Client: The target is a bacterial SRPBCC domain-containing protein: MDTSTIPGFGLGVRSLVKTMEVAALPDDVWAAWTSNEGITSWWGPAAVNIELRIGGAYEILFSLDPPEGERGSEGCRVLAYVPGESLSFTWNAPPHLPLRSSNTWVVLSFDDAGSGRTAVRLVHTGFLDGPDWDDYMAYFDSAWGYVLDLLRDHWS

The starting nanobody, numbered sequentially along its chain, is: QVQLQESGGGLVQAGGSLRLTCALSERISDDYVMGWFRQPPGKEREFVASLKLRNDLKHYTDSVKGRFTISRDNAENTLYLQMNSLKTEDTAVYYCAADKYGYIVLEEEYDYWGQGTQVTVSS

Predicted starting complex, target first:
């Protein structure tokens, strides 16, 4: 079921749901999201600052040329995790969209799909109603598709 | 500001090969993502391939995987697209582009664009 189409899901917020199967074990896929080296290996940002603890930094900086605060996920934080099974963190809009100061959050699930593969489910949620929120949501509908293609291709 | 100029397009028979070249007017930061896009006749421009300069991370649209290879030559300040096993569906104007923010490879993120080079694949 695609929860992004259910009105009122998440107590008045909307969600994006993306799924992808990758050719790696859940512990390995989870590790790829939870360390500086992990993120760097498949996503390729200019810098990463991940502190894997509740409230720790979850900052992925895509370019260092822009001013501080316009480089990526500055100020985003780890919300929760279960090693090898799940990860949740806050997330922000890119600098060119309004609502960048209005955080949303991501919940990732990593389930054993058999045969050395993992089913990845990404839920990006916290989108309110309104045209600026529609634009924010539409941006990530495309962007997460691309990002998960990179993740899948990492083990291809 | 960097300027991009594509070359290497032309007419080729199906099954043939072409190598597209994108000359950059200056060296750019390794934080950039370089990309190739194409616009088939009567259709919207679409993503073909991207290259993250920092770590040589490459991504391809599904229809070209295994046939096209993106690469660069730092010494020559040049981006390439090697296109093998060409199909009539590959007929398009091909553009190179550069994205200085490095967020993702969506077309609206790219700041610099070349003027395009025509590739025509005949049956």
């Amino acid at each position: 079921m695609d929860t992004s189409t259910i009105p009122g899901f998440g107590l008045g917020v909307r969600s994006l749901v993306k799924t992808m199967e990758v050719a790696a074990l859940p512990d390995d896929v989870w590790a790829a999201w939870t360390s500086n080296e992990g993120i760097t290996s498949w996503w390729g940002p200019a810098a990463v600052n991940i502190e894997l603890r509740i409230g720790g930094a979850y900052e992925i900086l895509f370019s260092l040329d822009p001013p501080e605060g316009e480089r990526g996920s500055e100020g985003c934080r780890v919300l929760a995790y279960v090693p090898g099974e799940s990860l949740s963190f806050t997330w922000n809009a890119p600098p060119h969209l309004p609502l960048r100061s209005s955080n949303t959050w991501v919940v990732l699930s990593f389930d054993d799909a058999g045969s050395g593969r993992t089913a990845v489910r990404l839920v990006h949620t916290g989108f309110l109603d309104g045209p600026d929120w529609d634009d924010y949501m539409a941006y990530f509908d495309s962007a997460w598709g691309y990002v998960l293609d990179l993740l899948r291709d990492h083990w291809s | 500001q960097v300027q991009l100029q594509e070359s290497g397009g032309g007419l080729v028979q199906a099954g043939g090969s072409l190598r597209l070249t994108c000359a950059l007017s200056e060296r750019i930061s390794d934080d950039y993502v370089m990309g190739w896009f194409r616009q088939p006749p009567g259709k919207e421009r679409e993503f073909v391939a991207s290259l993250k300069l920092r770590n040589d991370l490459k991504h391809y649209t599904d229809s070209v995987k295994g046939r096209f290879t993106i690469s660069r030559d730092n010494a020559e300040n040049t981006l390439y697209l090697q296109m093998n096993s060409l199909k009539t569906e590959d007929t398009a104007v091909y553009y190179c582009a550069a994205d200085k923010y490095g967020y993702i490879v969506l077309e609206e993120e790219y700041d610099y664009w070349g003027q395009g080079t025509q590739v025509t694949v005949s049956s």

Consultant: Every binding outcome here is computed from predicted structures; neither structures nor outcomes are measured.

Client: With the starting nanobody as the reference, does the Leu57→Trp + Tyr103→Leu variant still hold onto the target as well?

Consultant: No, it is predicted to hold on far less well, so the reference stays. In the binder, CDR2's Leu57 rests against target Trp43. CDR3's Tyr103 lies against target Phe62, Arg71, Gly72, Pro94 and Pro95, and hydrogen-bonds to target Arg100 and the Gly72 backbone. The variant has no reliable placement. Losing the tyrosine's ring and hydroxyl may be costly, but the bulky tryptophan could also be responsible.

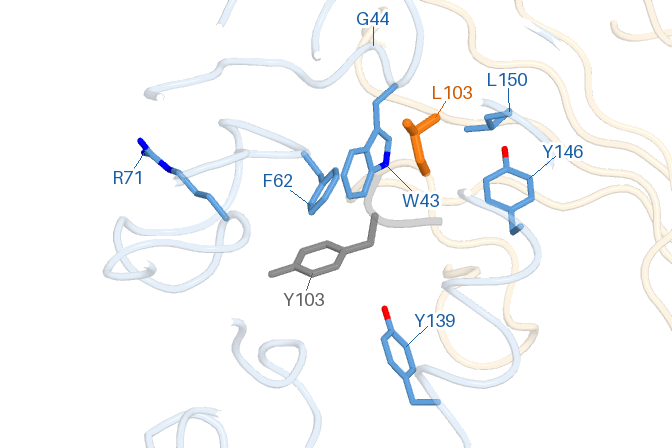
Tyr103→Leu, with the old side chain gray, the new one orange and target residues, including Phe62 and Arg71, blue. Only one of the repeated predictions is pictured each time, with dashes for its possible hydrogen bonds; the discussion ignores those that don't recur across predictions.

Client: Does Asp31→Lys leave binding unchanged?

Consultant: No, predicted binding drops sharply. Asp31 in CDR1 touches target Ser63 and hydrogen-bonds to the Leu64 backbone, although it sits near the similarly negative Asp65. Lysine removes that repulsion, yet gives no dependable pose. The aspartate's hydrogen bond may matter more than the charge mismatch.

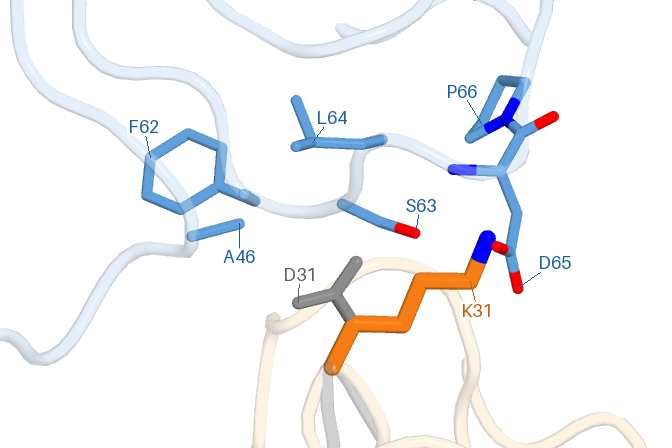
Asp31→Lys, laid onto the reference pose beside target Ser63, Leu64 and Asp65.

Client: Say whether Ser50→Tyr raises binding.

Consultant: It doesn't; it lowers predicted binding. Ser50 in CDR2 only grazes target Tyr146, and with tyrosine there the binder's placement becomes uncertain. There may be too little room for a large ring.

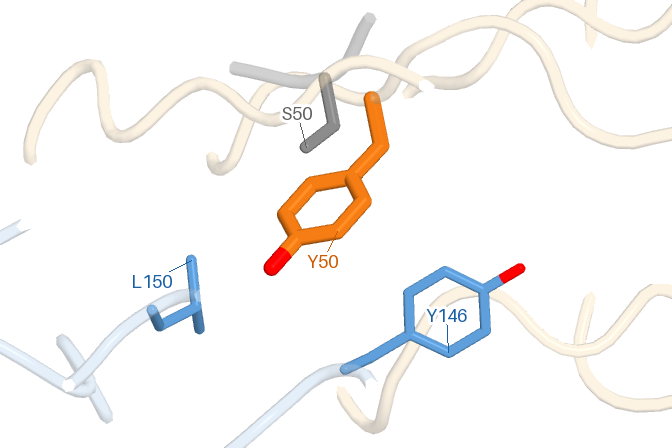
Ser50→Tyr, with target Tyr146 and Leu150.

Client: Does the Ile104→Phe variant hold onto the target as well as before?

Consultant: Yes, and it is predicted to hold even better, becoming the reference. Ile104 in CDR3 contacts target Tyr139 and Ala143. Phenylalanine keeps those and also reaches Trp43, Phe62, Phe140 and Val147, suggesting that its ring fills a hydrophobic, largely aromatic pocket. Next door, binder Tyr103 gains a hydrogen bond to the target's Glu70 backbone while letting go of Pro94 and Arg100.

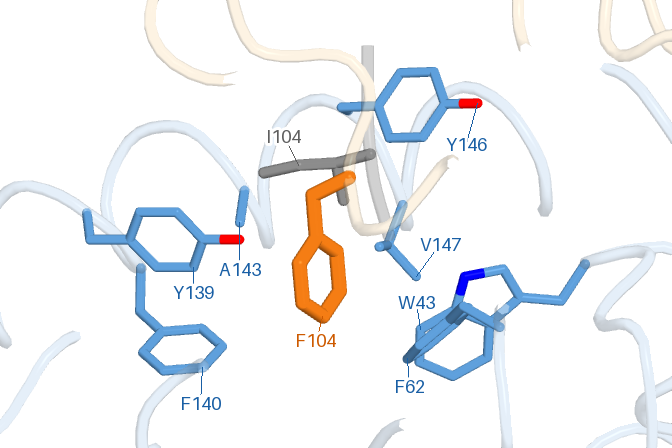
Ile104→Phe, among target Trp43, Phe62, Tyr139, Phe140, Ala143 and Val147.

Client: Does Glu109→Asp leave binding unchanged?

Consultant: No, computed binding goes up, and this edit joins Phe104 in the reference. Either acid at this CDR3 position touches and hydrogen-bonds to target Tyr139. The difference appears at binder Glu108, which now hydrogen-bonds to target His96 and leans on Tyr139. The shorter aspartate may let its neighbour settle closer.

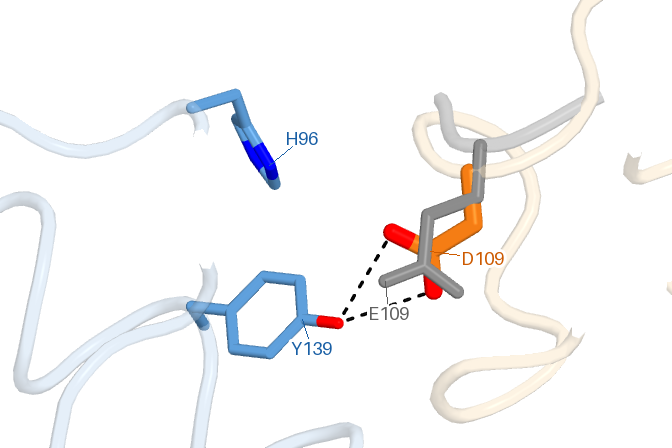
Glu109→Asp, with target His96 and Tyr139.

Client: Tell me whether Phe104→Leu raises binding.

Consultant: It doesn't; it greatly lowers predicted binding, so Phe104 stays. Leucine still meets target Tyr139, Phe140 and Ala143, but not Trp43, Phe62 or Val147. A salt bridge from binder Lys65 to target Asp153 also disappears. Hydrophobicity alone seems insufficient without the ring's reach and flat face.

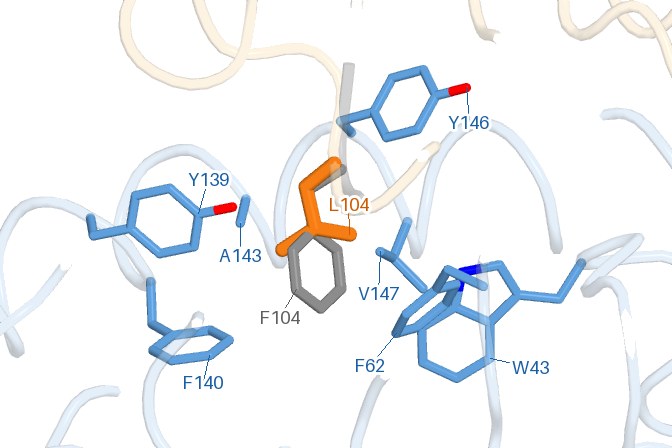
Phe104→Leu, with target Trp43, Phe62, Tyr139, Phe140, Ala143 and Val147.

Client: Does the Arg54→Ile + Phe104→Tyr variant still hold on as well as the reference?

Consultant: Yes, about as well in the prediction, and the reference is unchanged. At CDR2 position 54, isoleucine touches target Ala46 just as arginine does. Binder Tyr104 keeps the phenylalanine's contacts except for target Trp43. That fits a pocket that prefers aromatic rings, though the paired edits could mask each other's effects.

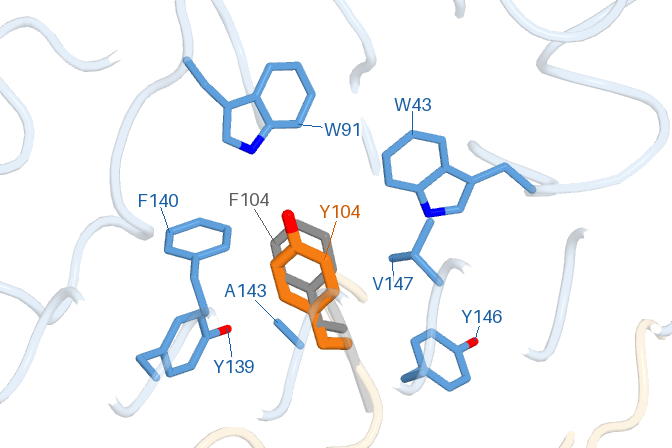
Phe104→Tyr, with target Trp43, Trp91, Tyr139, Phe140 and Val147.

Client: Does Leu57→Ser leave binding unchanged?

Consultant: No, modelled binding goes down. In this reference, binder Leu57 only brushes target Trp42 and Trp43, while serine makes no lasting contact. The hydrogen bond from binder Ser29 to target Asp65 is lost too. Even light hydrophobic cover beside these tryptophans may be useful, and a small polar side chain cannot provide it.

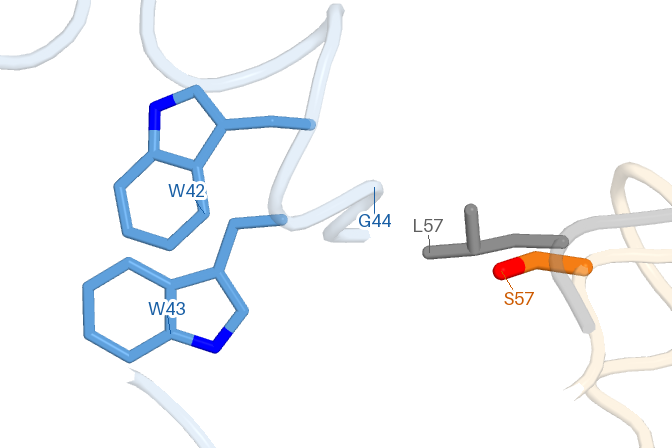
Leu57→Ser, beside target Trp42, Trp43 and Gly44.

Client: Say whether Asn55→Ser + Val105→Ala raises binding.

Consultant: It does in the prediction, and both edits enter the reference. Asn55 in CDR2 skims target Thr40 and Gly44, while serine skims only Gly44. In CDR3, Ala105 sits against target Tyr146 as valine does. Binder Arg54 also loses its contact with target Ala46. These contacts don't explain the gain, and neither edit can take the credit alone.

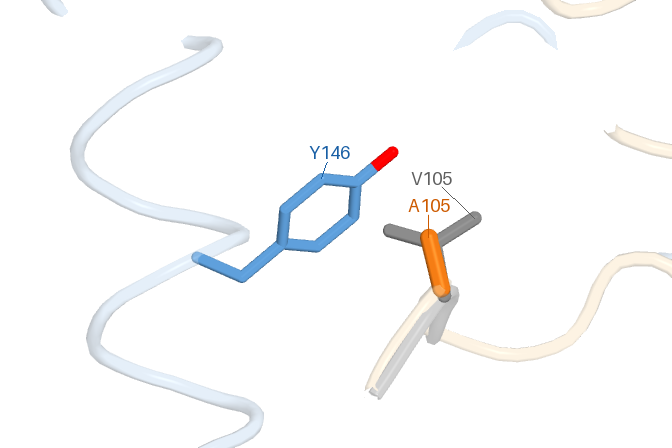
Val105→Ala, with target Tyr146.

Client: Does the His59→Lys + Leu106→Phe variant keep its hold on the target?

Consultant: No, its predicted hold is far weaker. His59 in CDR2 lies against target Tyr146, Asp149 and Leu150 and hydrogen-bonds to Asp153. Leu106 in CDR3 meets target Tyr139, Ser142 and Ala143. Both thus rest on a helical stretch, and the variant cannot be placed with confidence. Lysine might suit the nearby acids but lack histidine's shape, or phenylalanine might crowd the helix; the effects can't be separated.

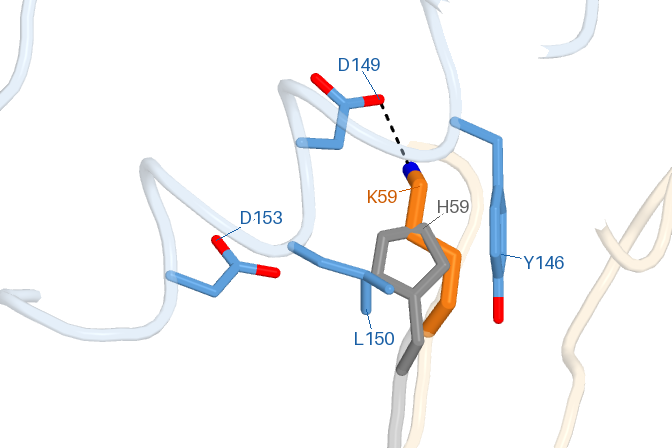
His59→Lys, with target Tyr146, Asp149, Leu150 and Asp153.

Client: Does Phe104→Ile, restoring the starting residue, leave binding unchanged?

Consultant: No, predicted binding falls steeply. Isoleucine retains target Tyr139, Ala143 and Tyr146 but gives up Trp43, Phe62, Phe140 and Val147. Binder Leu57 also parts from Trp43, and a new hydrogen bond from binder Ser50 to target Tyr146 apparently cannot compensate. Even with the other adopted edits present, the pocket seems to need a ring.

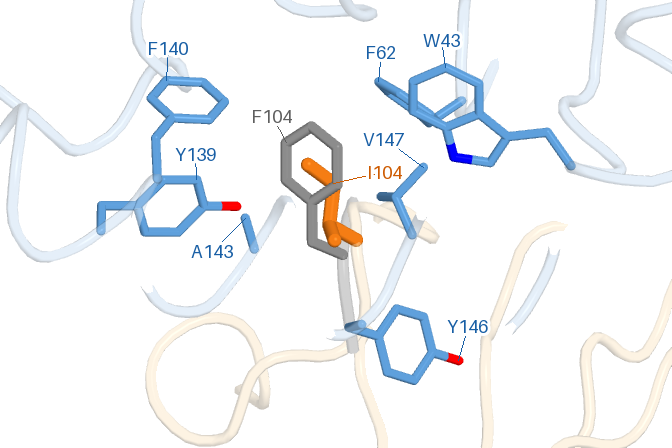
Phe104→Ile, among target Trp43, Phe62, Tyr139, Phe140, Tyr146 and Val147.

Client: Tell me whether Leu57→Phe + Tyr101→Arg raises binding.

Consultant: It doesn't; computed binding is about flat, and neither edit is kept. Binder Phe57 touches target Trp42 and Leu150 instead of Trp43. In CDR3, Tyr101 rests on target Ser63 and Pro66, whereas Arg101 makes a backbone hydrogen bond to Ser63. Binder Asp31 also trades its hydrogen bond with target Ser63 for one with the Asp65 backbone. The gains and losses may roughly cancel.

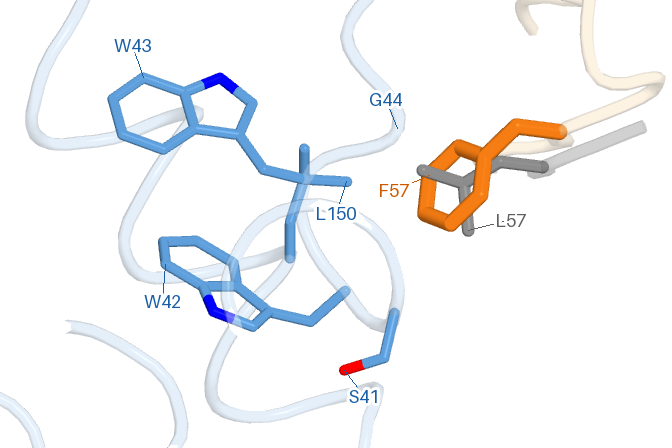
Leu57→Phe, with target Trp42, Trp43 and Leu150.

Client: Does the Leu106→Ile variant still hold on as well as before?

Consultant: Yes, it is expected to hold about as well, so the reference keeps leucine. Both side chains contact target Tyr139, Ser142 and Ala143. This patch of helix appears to accept different branching in an aliphatic residue of the same size.

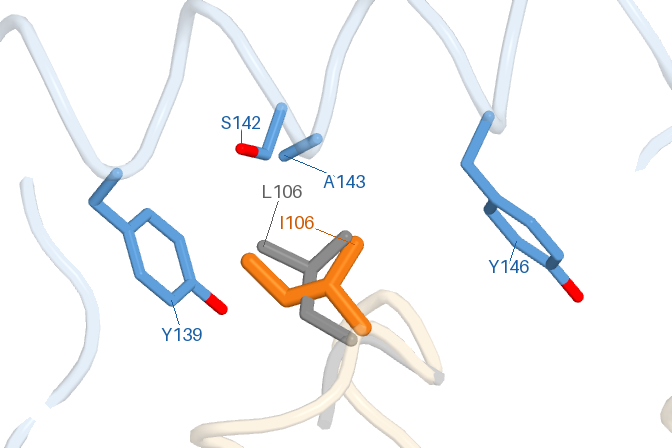
Leu106→Ile, beside target Tyr139, Ser142 and Ala143.

Client: Does Lys100→Arg leave binding unchanged?

Consultant: Yes, predicted binding is essentially unchanged, and the edit isn't adopted. Lys100 in CDR3 hardly reaches target Ser63. Arginine makes a backbone hydrogen bond to it and a salt bridge with Asp65, while binder Tyr101 picks up target Glu70 and Pro95. However, binder Ser29 and Asp31 lose their hydrogen bonds to target Asp65 and Ser63, respectively. That target loop may simply be exchanging partners.

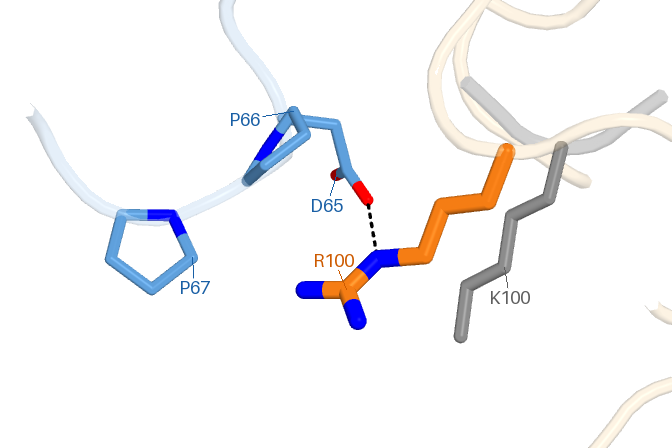
Lys100→Arg, with target Asp65, Pro66 and Pro67.

Client: Say whether Ser29→Thr + Ala105→Ser raises binding.

Consultant: It doesn't; modelled binding stays about level, and the reference stands. In CDR1, threonine carries a hydroxyl like serine's and preserves the hydrogen bond to target Asp65. Binder Ser105 touches target Tyr146 as alanine does. Binder Tyr103 gains a hydrogen bond to the target's Gly72 backbone, without evident overall benefit.

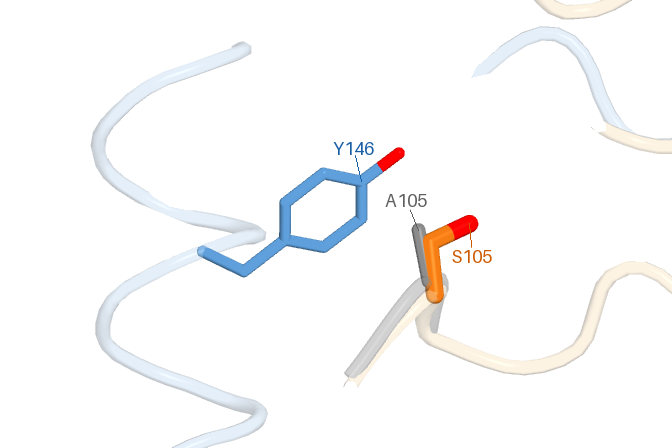
Ala105→Ser, with target Tyr146.

Client: Does the Leu106→Tyr variant hold onto the target as well as the reference?

Consultant: No, it is predicted to hold on much less well. Tyrosine keeps leucine's contacts with target Tyr139 and Ser142 but loses Ala143. That modest change doesn't fully explain so large a drop. Since isoleucine is tolerated, the long, rigid, polar-tipped side chain may fit poorly against the helix.

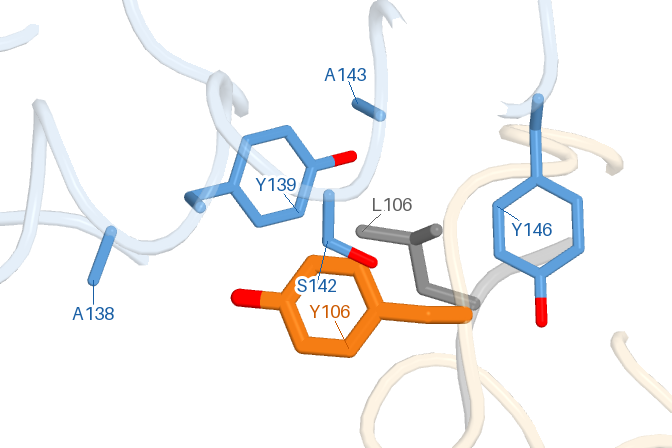
Leu106→Tyr, with target Ala138, Tyr139, Ser142 and Ala143.

Client: Which design comes out best overall?

Consultant: The one carrying Asn55→Ser + Ile104→Phe + Val105→Ala + Glu109→Asp. It is predicted to bind far better than the starting nanobody, with a confidently modelled interface. Its sequence is: QVQLQESGGGLVQAGGSLRLTCALSERISDDYVMGWFRQPPGKEREFVASLKLRSDLKHYTDSVKGRFTISRDNAENTLYLQMNSLKTEDTAVYYCAADKYGYFALEEDYDYWGQGTQVTVSS

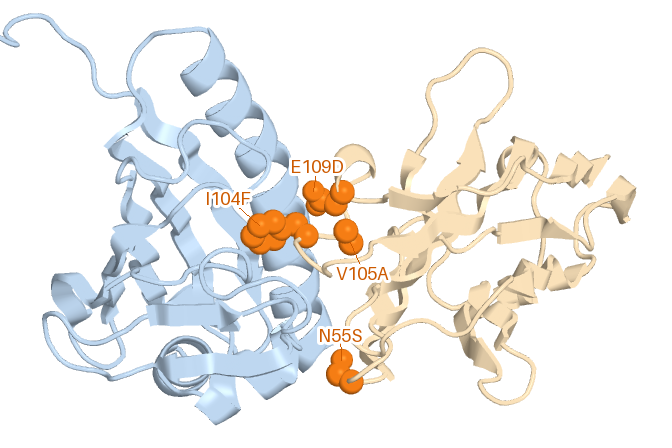
The whole final complex, with the target pale blue, the binder pale orange and side chains that differ from the start as orange spheres.

Client: What does this target want from a binder?

Consultant: The predictions favor an aromatic ring at binder position 104, in the pocket lined by target Trp43, Phe62, Tyr139, Phe140, Ala143 and Val147. Phenylalanine has the clearest support, and tyrosine appears tolerated in a paired edit. Along the target helix, they favor leucine or isoleucine at binder position 106, and aspartate over glutamate at 109. Alanine or serine appears to suit 105, although the gain with alanine comes together with Ser55.

Around that core, they favor keeping binder Asp31 against the target's Ser63 loop, a small residue at 50, and a hydrophobic one at 57 beside the target's tryptophans. Binder Tyr103 and His59 make broad contacts and look worth preserving, though neither is changed alone.

The predictions argue against leucine or isoleucine at 104, tyrosine at 50 or 106, lysine at 31 and serine at 57. They also suggest judging any new contact by what it displaces, since an added salt bridge to target Asp65 brings no computed gain.